# A nanobody on the acidic loop and nonpolar patch of a DUF2185 domain

## The surface under the binder

Which part of the target does this binder cover? The target is a DUF2185 domain-containing protein from the PVC group, and the binder is a nanobody. In the starting design, the three binding loops (CDR1, CDR2 and CDR3) lie over a surface with two characters. One part is nonpolar, centred on F25, F41 and L62 of the target. The other is acidic, formed by D43, E44, D45 and D46. The target's T58 and T59 line one edge.

How are the designs compared? Structures and outcomes alike are computed: a structure prediction model judges how well each complex holds together, and nothing here has been measured in a lab.

Target sequence: MAIAPLKPDLPNPWPFDQPPNCAVFTTVHVMRQGKAITHIFHDEDDHGWQFHYPGAKTTSDLMIVALKEIYFHDPTVIEVADLLPGWKAVRSNVGAPWKREKNEPDSPQSTLSQS

Starting binder sequence: QVQLQESGGGLVQAGGSLRLSCAASGRTDRIFTLGWFRQAPGKEREFVAAIKVLNGATKYVDSVKGRFTISRDNSKNTVYLEMNSLKPEDTAVYYCGAGVNPYRRTDRAESYDYWGQGTQVTVSS

The two are predicted to dock like this:
């Protein structure tokens, strides 16, 4: 029987604080270039989610996708679905442990801001 | 490099309205957040309102909610602050800021990498 690959079932209950079809940010590096999701942000302002491989420099480097598409792309993101708003989770690669820390603004980067 | 230029400030009586504009130029493809801050004499610069470029999400300081509206003209890289029901305590120099990091908080001055020169708003009683 020749069938197209099926997407996995969504977890039940769904573990994120936003619904599966909520719009979230990711990067072209992740979705188009095969890079791992290594940086996850749960934004305090709107309780949004962002899923990055680092290196986004322009708005064209970001993509908006449904949260469920992130899960289909990398199911291991559910390991940090309980990340608090205002926090980030970072790992070195898929399979490595997540390190969680508050996403505080750094001190102004005077060299970067003026260069 | 990003340049920001505010306009639209002036003198207005209490209860009046003003519309501020901030035009961004240069590497505007790097801007993820646009915000308004204000600084009254003898005070620190304080957050007023912000908008995220990609999804239009907004945030306001509580003292301006219901009176001020931030909006953006996507085609012109211009952000606006519509100020209604102005009070004497709104008197300040208003600064536009641009942030180049999409994951930072929008309500902190430290999250903004470029600033305009400011426009004076004076509300008389």
């Amino acid at each position: 029987m020749a069938i197209a690959p099926l997407k996995p079932d969504l977890p039940n209950p769904w573990p994120f604080d936003q619904p599966p079809n909520c719009a979230v940010f990711t990067t072209v590096h992740v979705m188009r270039q095969g890079k791992a999701i290594t940086h996850i942000f749960h934004d305090e302002d709107d309780h949004g989610w962002q899923f990055h491989y680092p290196g986004a420099k322009t708005t064209s480097d970001l993509m908006i996708v449904a949260l469920k598409e992130i899960y289909f792309h990398d199911p291991t993101v559910i390991e940090v679905a309980d990340l608090l708003p205002g926090w980030k989770a970072v790992r070195s690669n898929v399979g490595a442990p997540w390190k969680r820390e508050k996403n505080e603004p750094d001190s102004p980067q005077s060299t970067l801001s003026q260069s | 490099q990003v340049q920001l230029q505010e306009s639209g400030g002036g003198l207005v009586q209490a209860g009046g309205s003003l519309r501020l504009s901030c035009a961004a130029s240069g590497r505007t493809d790097r801007i993820f957040t646009l915000g308004w801050f204000r600084q009254a004499p003898g005070k620190e610069r304080e957050f007023v309102a912000a908008i995220k470029v990609l999804n239009g999400a907004t945030k306001y300081v509580d003292s301006v909610k219901g009176r001020f509206t931030i909006s953006r003209d996507n085609s012109k890289n211009t952000v606006y602050l519509e100020m209604n029901s102005l009070k004497p305590e709104d008197t300040a120099v208003y600064y536009c800021g641009a942030g180049v990091n999409p994951y930072r908080r929008t309500d902190r001055a430290e999250s903004y990498d470029y600033w305009g020169q400011g426009t004076q708003v004076t509300v008389s009683s």

Numbers run sequentially along each chain, not by an antibody scheme. The starting design is the first current lead.

## CDR1 and CDR2 along the threonine edge and acidic loop

Rank the binder with D to Q at position 29, F to L at position 32 and K to V at position 59 against the current lead: which binds the target more strongly?

The current lead, by a wide margin, is the prediction, so it stays. In it, the binder's D29 shares a backbone-to-backbone hydrogen bond with T59 and packs against T58. F32 packs against K57, T58, T59 and L62, and K59 forms a salt bridge with D45. The variant has no reliable modelled pose, so its contacts can't be compared. One likely factor is that V59 has no charge to offer D45, but the three substitutions are not separated.

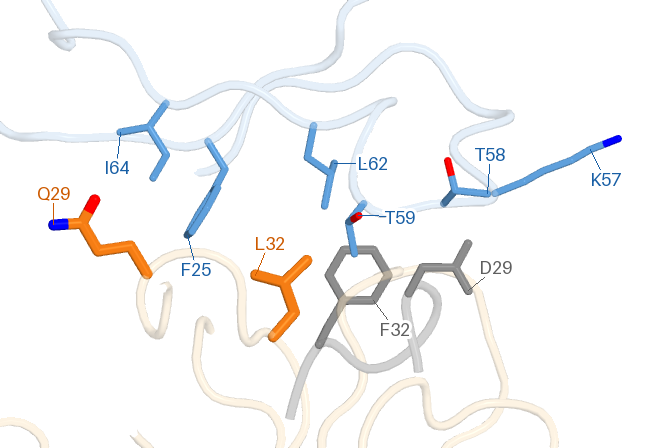
F to L at position 32 and D to Q at position 29, with old side chains gray, new ones orange and target residues including T58, T59 and L62 blue. Here and below, any dashes link polar atoms that lie close in one sampled model; the discussion ignores those that don't recur across predictions.

Is it true that L to R at position 54, A to R at position 57 and P to H at position 102 would leave binding to the target unaffected?

No, predicted binding rises, and all three substitutions carry forward into the current lead. R54 keeps L54's packing on F25, T59 and L62, and its side chain adds hydrogen bonds to the backbone of T59 and L62. A57 has almost no contact with D46, whereas R57 forms a salt bridge with it. H102 keeps the backbone hydrogen bond to Q50 and packs on F25 and Q50 as well as L62. Elsewhere, the binder's R108 gains a salt bridge with E104. Added positive charge probably suits this acidic surface, though the credit is shared.

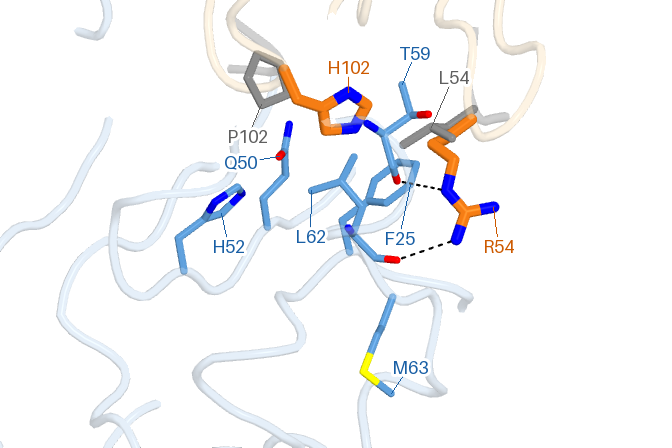
L to R at position 54 and P to H at position 102, near F25, Q50, T59 and L62 of the target.

Would you expect N to Q at position 55 together with K to S at position 59 to help this binder engage the target?

No, the pair is expected to hinder engagement badly, and the lead is unchanged. N55 packs on F25, while K59 packs on D45 and pairs with its charge. No dependable pose is predicted for the variant. S59 is short and uncharged, so losing the attraction to D45 may contribute, but Q55 changes in the same step.

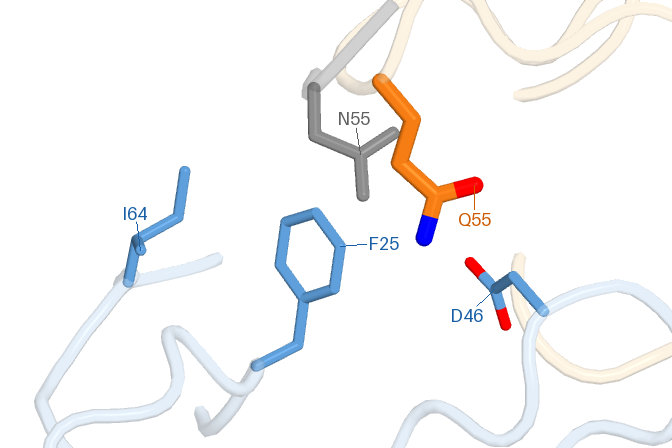
N to Q at position 55, near F25, D46 and I64 of the target.

## CDR2 and CDR3 across the nonpolar patch

Does the set of N to I at position 55, Y to F at position 103 and T to N at position 106 leave binding intact?

Yes, and it is predicted to improve it; all three join the current lead. I55 packs on A23, V24, F25 and I64, where N55 reaches only F25. F103 keeps its packing on F41 and its backbone hydrogen bond to N103, and adds packing on H52. N106 keeps the backbone hydrogen bond to D45 but loses the one made by T106's side chain. The pose also shifts: K52 gains salt bridges with D45 and D46, and R57's side chain gains a hydrogen bond to the backbone of A23. In exchange, F32 loses K57, and R54 no longer packs on F25 or L62. A nonpolar I55 plausibly suits its nonpolar neighbours, but the set is not separated.

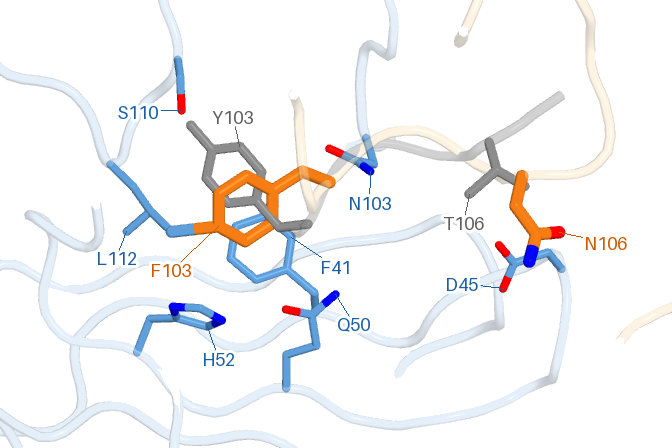
Y to F at position 103 and T to N at position 106, near F41, D45, H52 and N103 of the target.

Rank the binder with V to W at position 53, H to P at position 102 and N to T at position 106 against the current lead: which binds more strongly?

The current lead is predicted to bind far more strongly, and it stands. Two of these substitutions restore starting residues. H102 packs on L62 and N106 on D45, and each makes a backbone hydrogen bond, to Q50 and D45 respectively. V53 sits close to F25 and T59 with little contact. The variant yields no trustworthy pose; the much larger W53 may crowd this spot, but that remains a guess.

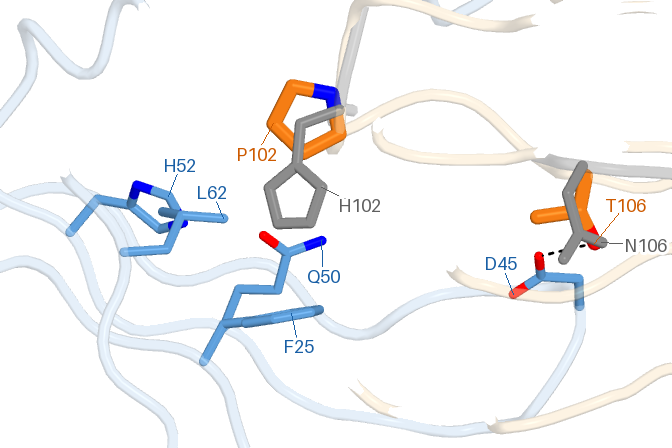
H to P at position 102 and N to T at position 106, near D45, Q50, H52 and L62 of the target.

Is it true that R to I at position 54 and F to G at position 103 would leave binding unaffected?

No, predicted binding drops sharply, and the current lead is kept. R54's side chain bonds to the backbone of T59 and L62, while F103 packs on F41 and H52. The variant's pose is too uncertain to read. G103 has no side chain to pack with, a probable part of the loss, though I54 is not tested alone.

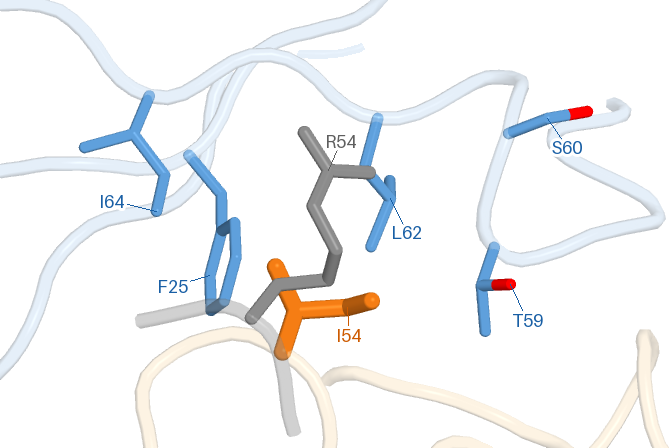
R to I at position 54, near F25, T59, L62 and I64 of the target.

Would you expect R to Y at position 54 and F to L at position 103 to help this binder engage the target?

No, they are expected to hinder it greatly, so the lead does not change. Here the contacts are readable. Y54 packs on T59 but loses R54's hydrogen bonds to the backbone of T59 and L62. L103 keeps F41 and the backbone bond to N103 but loses H52. R104 gains a salt bridge with D106, evidently not enough to compensate. L103 lacks F103's aromatic ring, which may matter beside F41 and H52.

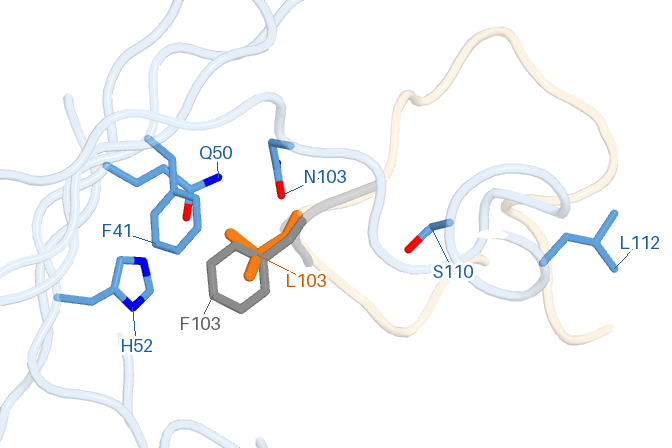
F to L at position 103, near F41, H52 and N103 of the target.

Does the pair of R to A at position 57 and F to Y at position 103 leave binding intact?

No, it is predicted to impair binding severely, and the current lead remains. Both substitutions restore starting residues. R57 forms a salt bridge with D46 and bonds through its side chain to the backbone of A23; F103 packs on F41 and H52. The variant's pose is unresolved. A57 cannot pair with D46, a reasonable partial explanation, with Y103 as the other candidate.

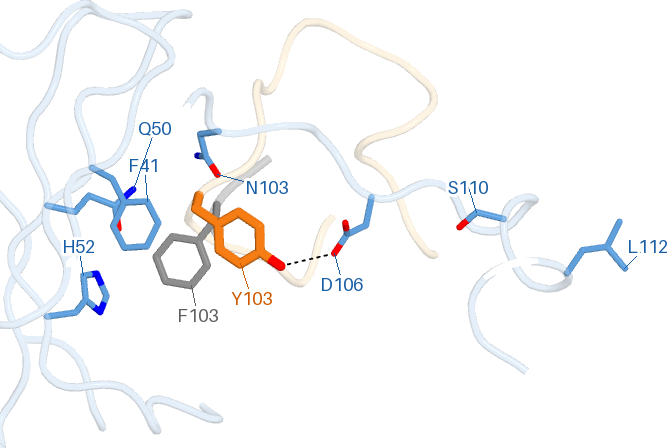
F to Y at position 103, near F41, Q50, H52 and N103 of the target.

Rank the binder with I to Y at position 55 and E to V at position 110 against the current lead: which binds more strongly?

The current lead is predicted to bind much more strongly and is retained. Yet Y55 still packs on A23, V24, F25 and I64, and position 110 has no steady target contact before or after. The pose shifts, and R54 even gains packing on T59. These contacts don't explain the size of the drop.

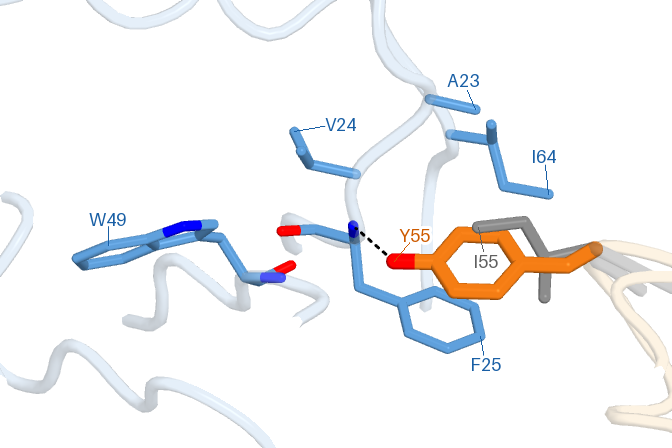
I to Y at position 55, near A23, V24, F25 and I64 of the target.

Is it true that I to F at position 55, K to H at position 59 and F to Y at position 103 would leave binding unaffected?

No, predicted binding falls steeply, and the lead holds. F55 loses V24 but keeps A23, F25 and I64. H59 still packs on D45 but loses K59's side-chain hydrogen bond to that residue's backbone. Y103 loses H52. As the pose shifts, R105 gives up its packing on D45, while R54 gains T59, H102 a hydrogen bond to H52, and N106 one to D45. H59 is less reliably charged than K59, which may weaken its hold on the acidic loop.

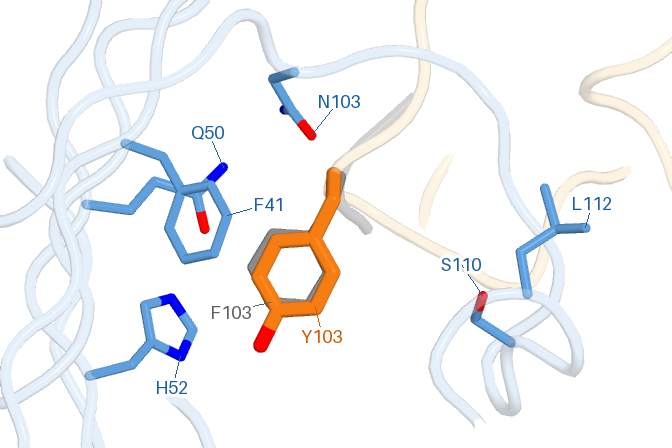
F to Y at position 103, near F41, H52 and N103 of the target.

## Arginines and aromatics at the rim

Would you expect F to Y at position 32, V to A at position 53 and R to Q at position 57 to help this binder engage the target?

No, a large loss is predicted, and the current lead carries on. F32 packs on T59 and L62, V53 has only slight contact, and R57 holds D46 and the backbone of A23. No firm pose emerges for the variant. Q57 is polar but uncharged, so it cannot replace the salt bridge; how much the other two matter is unknown.

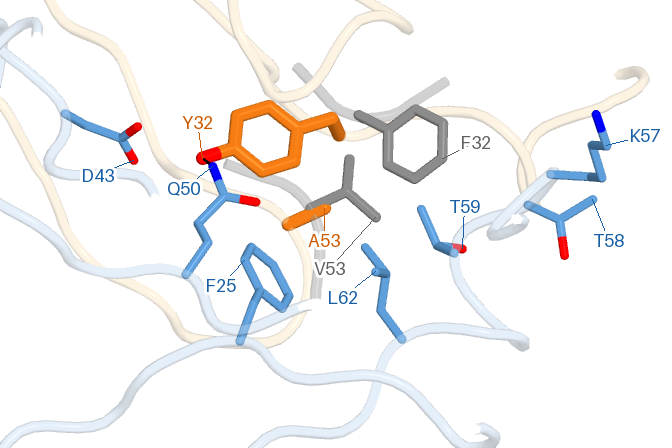
F to Y at position 32 and V to A at position 53, near F25, T58, T59 and L62 of the target.

Does the pair of R to I at position 30 and R to V at position 57 leave binding intact?

No, it is predicted to impair binding heavily, leaving the lead as it is. R30's side chain bonds to the backbone of K57, and R57 engages D46 and A23. The variant's pose cannot be trusted. V57 cannot form a salt bridge with D46, a likely contributor, but this step does not show what I30 does by itself.

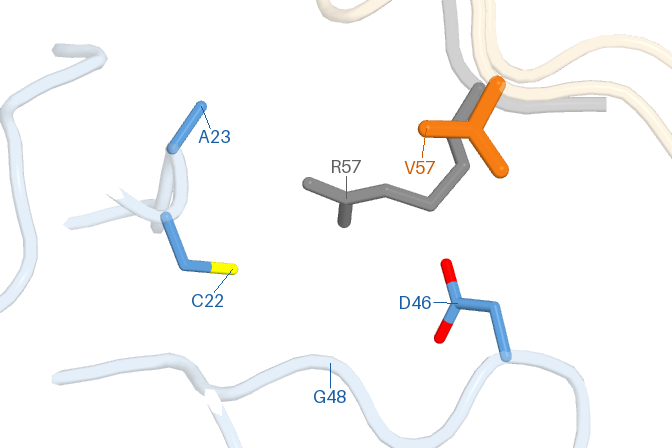
R to V at position 57, near A23 and D46 of the target.

Rank the binder with R to I at position 57, F to S at position 103 and R to S at position 104 against the current lead: which binds more strongly?

The current lead, by a large predicted margin, and it is kept. Besides the contacts of R57 and F103, this set alters R104, which packs on P105 and bonds through its side chain to that residue's backbone. The variant has no clear pose. S103 is small and polar, probably a poor substitute for F103 against F41, though three changes share the loss.

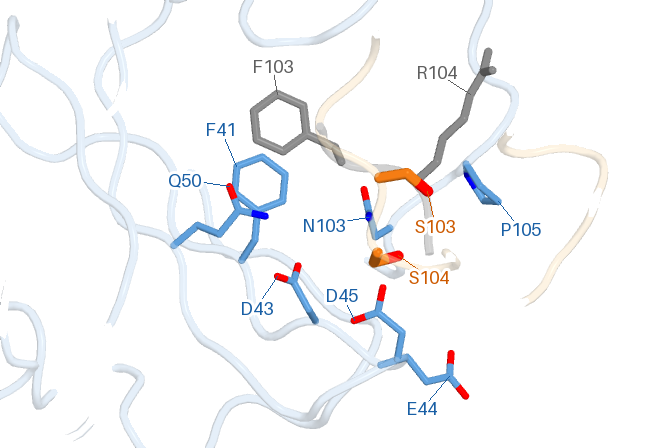
F to S at position 103 and R to S at position 104, laid onto the earlier design's pose, near F41, N103 and P105 of the target.

Is it true that D to T at position 29, R to N at position 57 and R to N at position 104 would leave binding unaffected?

No, predicted binding drops far, and the current lead survives. T29 still makes a backbone hydrogen bond to T59. N57 packs on D46 and hydrogen-bonds to it, but loses the salt bridge and the bond to the backbone of A23. N104 loses P105 and has only marginal contact with D45, and R105 stops packing on D45. Without charge, N57 probably holds D46 less firmly than R57.

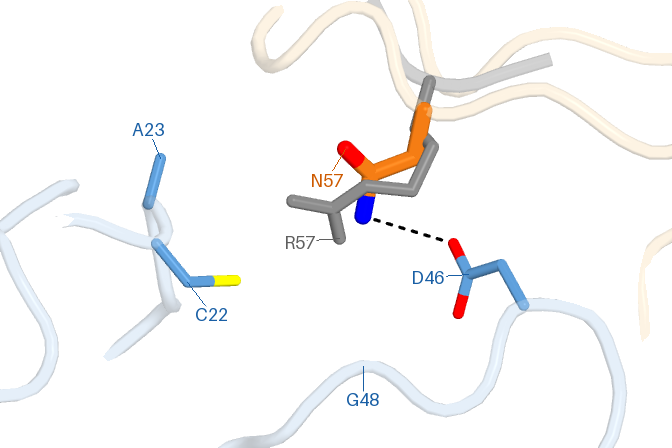
R to N at position 57, near A23 and D46 of the target.

## The nonpolar core and the threonine edge

Would you expect I to L at position 55 and D to E at position 107 to help this binder engage the target?

No, they are expected to hinder it strongly, and the lead is untouched. I55 packs on A23, V24, F25 and I64, while D107 sits near D45 with little contact. The variant lacks a reliable pose. The contacts don't explain the result: L55 is as nonpolar as I55, and E107 keeps D107's negative charge.

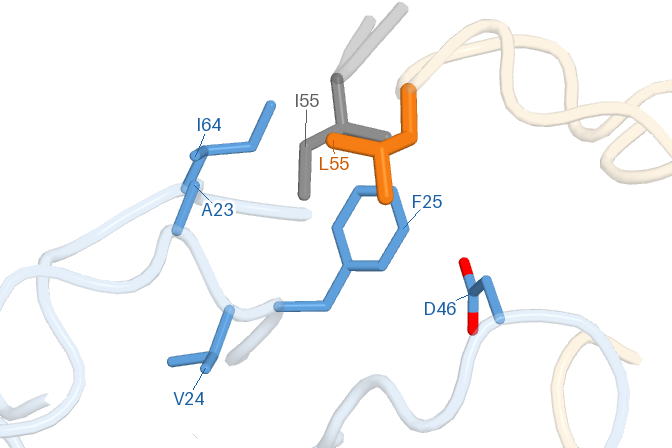
I to L at position 55, near A23, V24, F25 and I64 of the target.

Does the set of D to G at position 29, I to A at position 55 and F to P at position 103 leave binding intact?

No, a severe loss is predicted, and the current lead persists. The set touches D29's backbone bond with T59, I55's nonpolar packing and F103's packing on F41 and H52. The variant's pose is undetermined. A55 offers much less nonpolar surface than I55, one plausible factor among three.

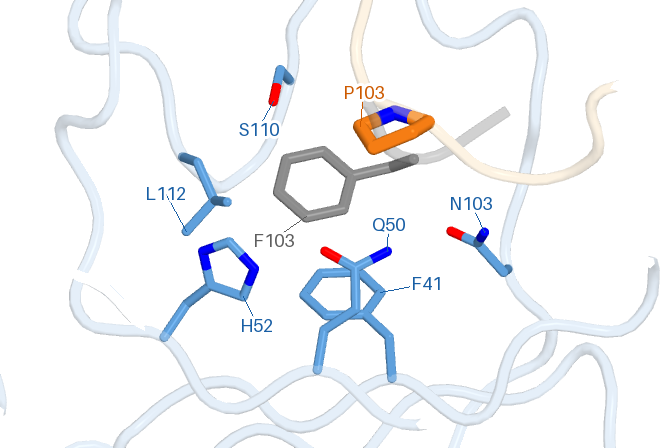
F to P at position 103, laid onto the earlier design's pose, near F41, H52 and N103 of the target.

Rank the binder with R to I at position 30 and R to L at position 54 against the current lead: which binds more strongly?

The variant is predicted to bind more strongly, and it becomes the current lead. I30 gives up R30's side-chain hydrogen bond to the backbone of K57 and only grazes K57 and T58. L54, the starting residue restored, gives up R54's bonds to the backbone of T59 and L62 but packs on F25, T59, L62 and I64. Nonpolar packing probably suits position 54 now that I55 lies beside it, though I30 shares the credit.

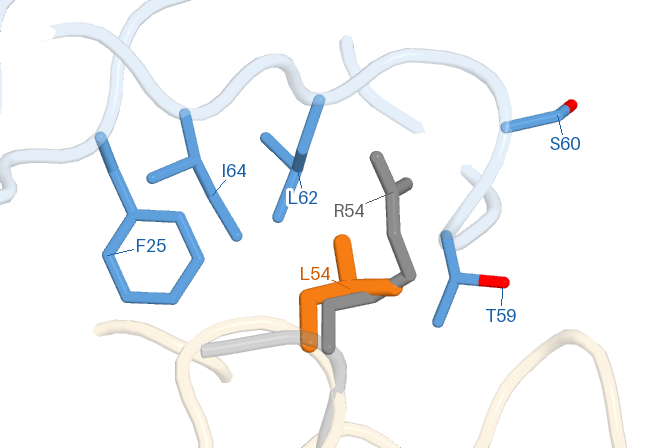
R to L at position 54, near F25, T59, L62 and I64 of the target.

## The whole interface

Which design stands at the end? It is this last variant, predicted to bind far more strongly than the starting design. It differs from the start by I30, I55, R57, H102, F103 and N106.

Final binder sequence: QVQLQESGGGLVQAGGSLRLSCAASGRTDIIFTLGWFRQAPGKEREFVAAIKVLIGRTKYVDSVKGRFTISRDNSKNTVYLEMNSLKPEDTAVYYCGAGVNHFRRNDRAESYDYWGQGTQVTVSS

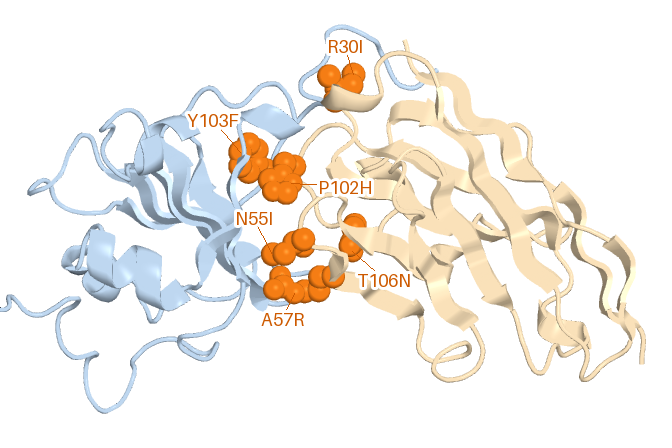
The whole final complex, with the target pale blue, the binder pale orange and the side chains that differ from the start shown as orange spheres.

## What this target wants from a binder

What do the predictions favor? On the nonpolar patch, they favor I at position 55 and L at position 54. Y, F, L and A at position 55 all appear in sets that lose to I55. R at position 54 also appears in an improving set, so that position is less strict, although I and Y there fall in losing ones.

Against the acidic loop, the predictions favor positive charge: R57 toward D46, K59 toward D45, and K52, never varied, toward D43, D45 and D46. Every replacement tried for R57 or K59 belongs to a losing set, including polar but uncharged ones.

At position 103, they favor F, packed on F41, Q50 and H52; G, L, Y, S and P all sit in losing sets. At the threonine edge, keeping D29 and F32 looks prudent, since every set that changes either one loses. H102 and N106 add backbone hydrogen bonds to Q50 and D45.

What is best avoided? Removing charge at positions 57 and 59, or trimming F103 or I55. W at position 53 also looks risky. Because every step combines substitutions, these are leanings for each position rather than proven single effects, and similar contacts do not guarantee a similar prediction, as Y55 shows.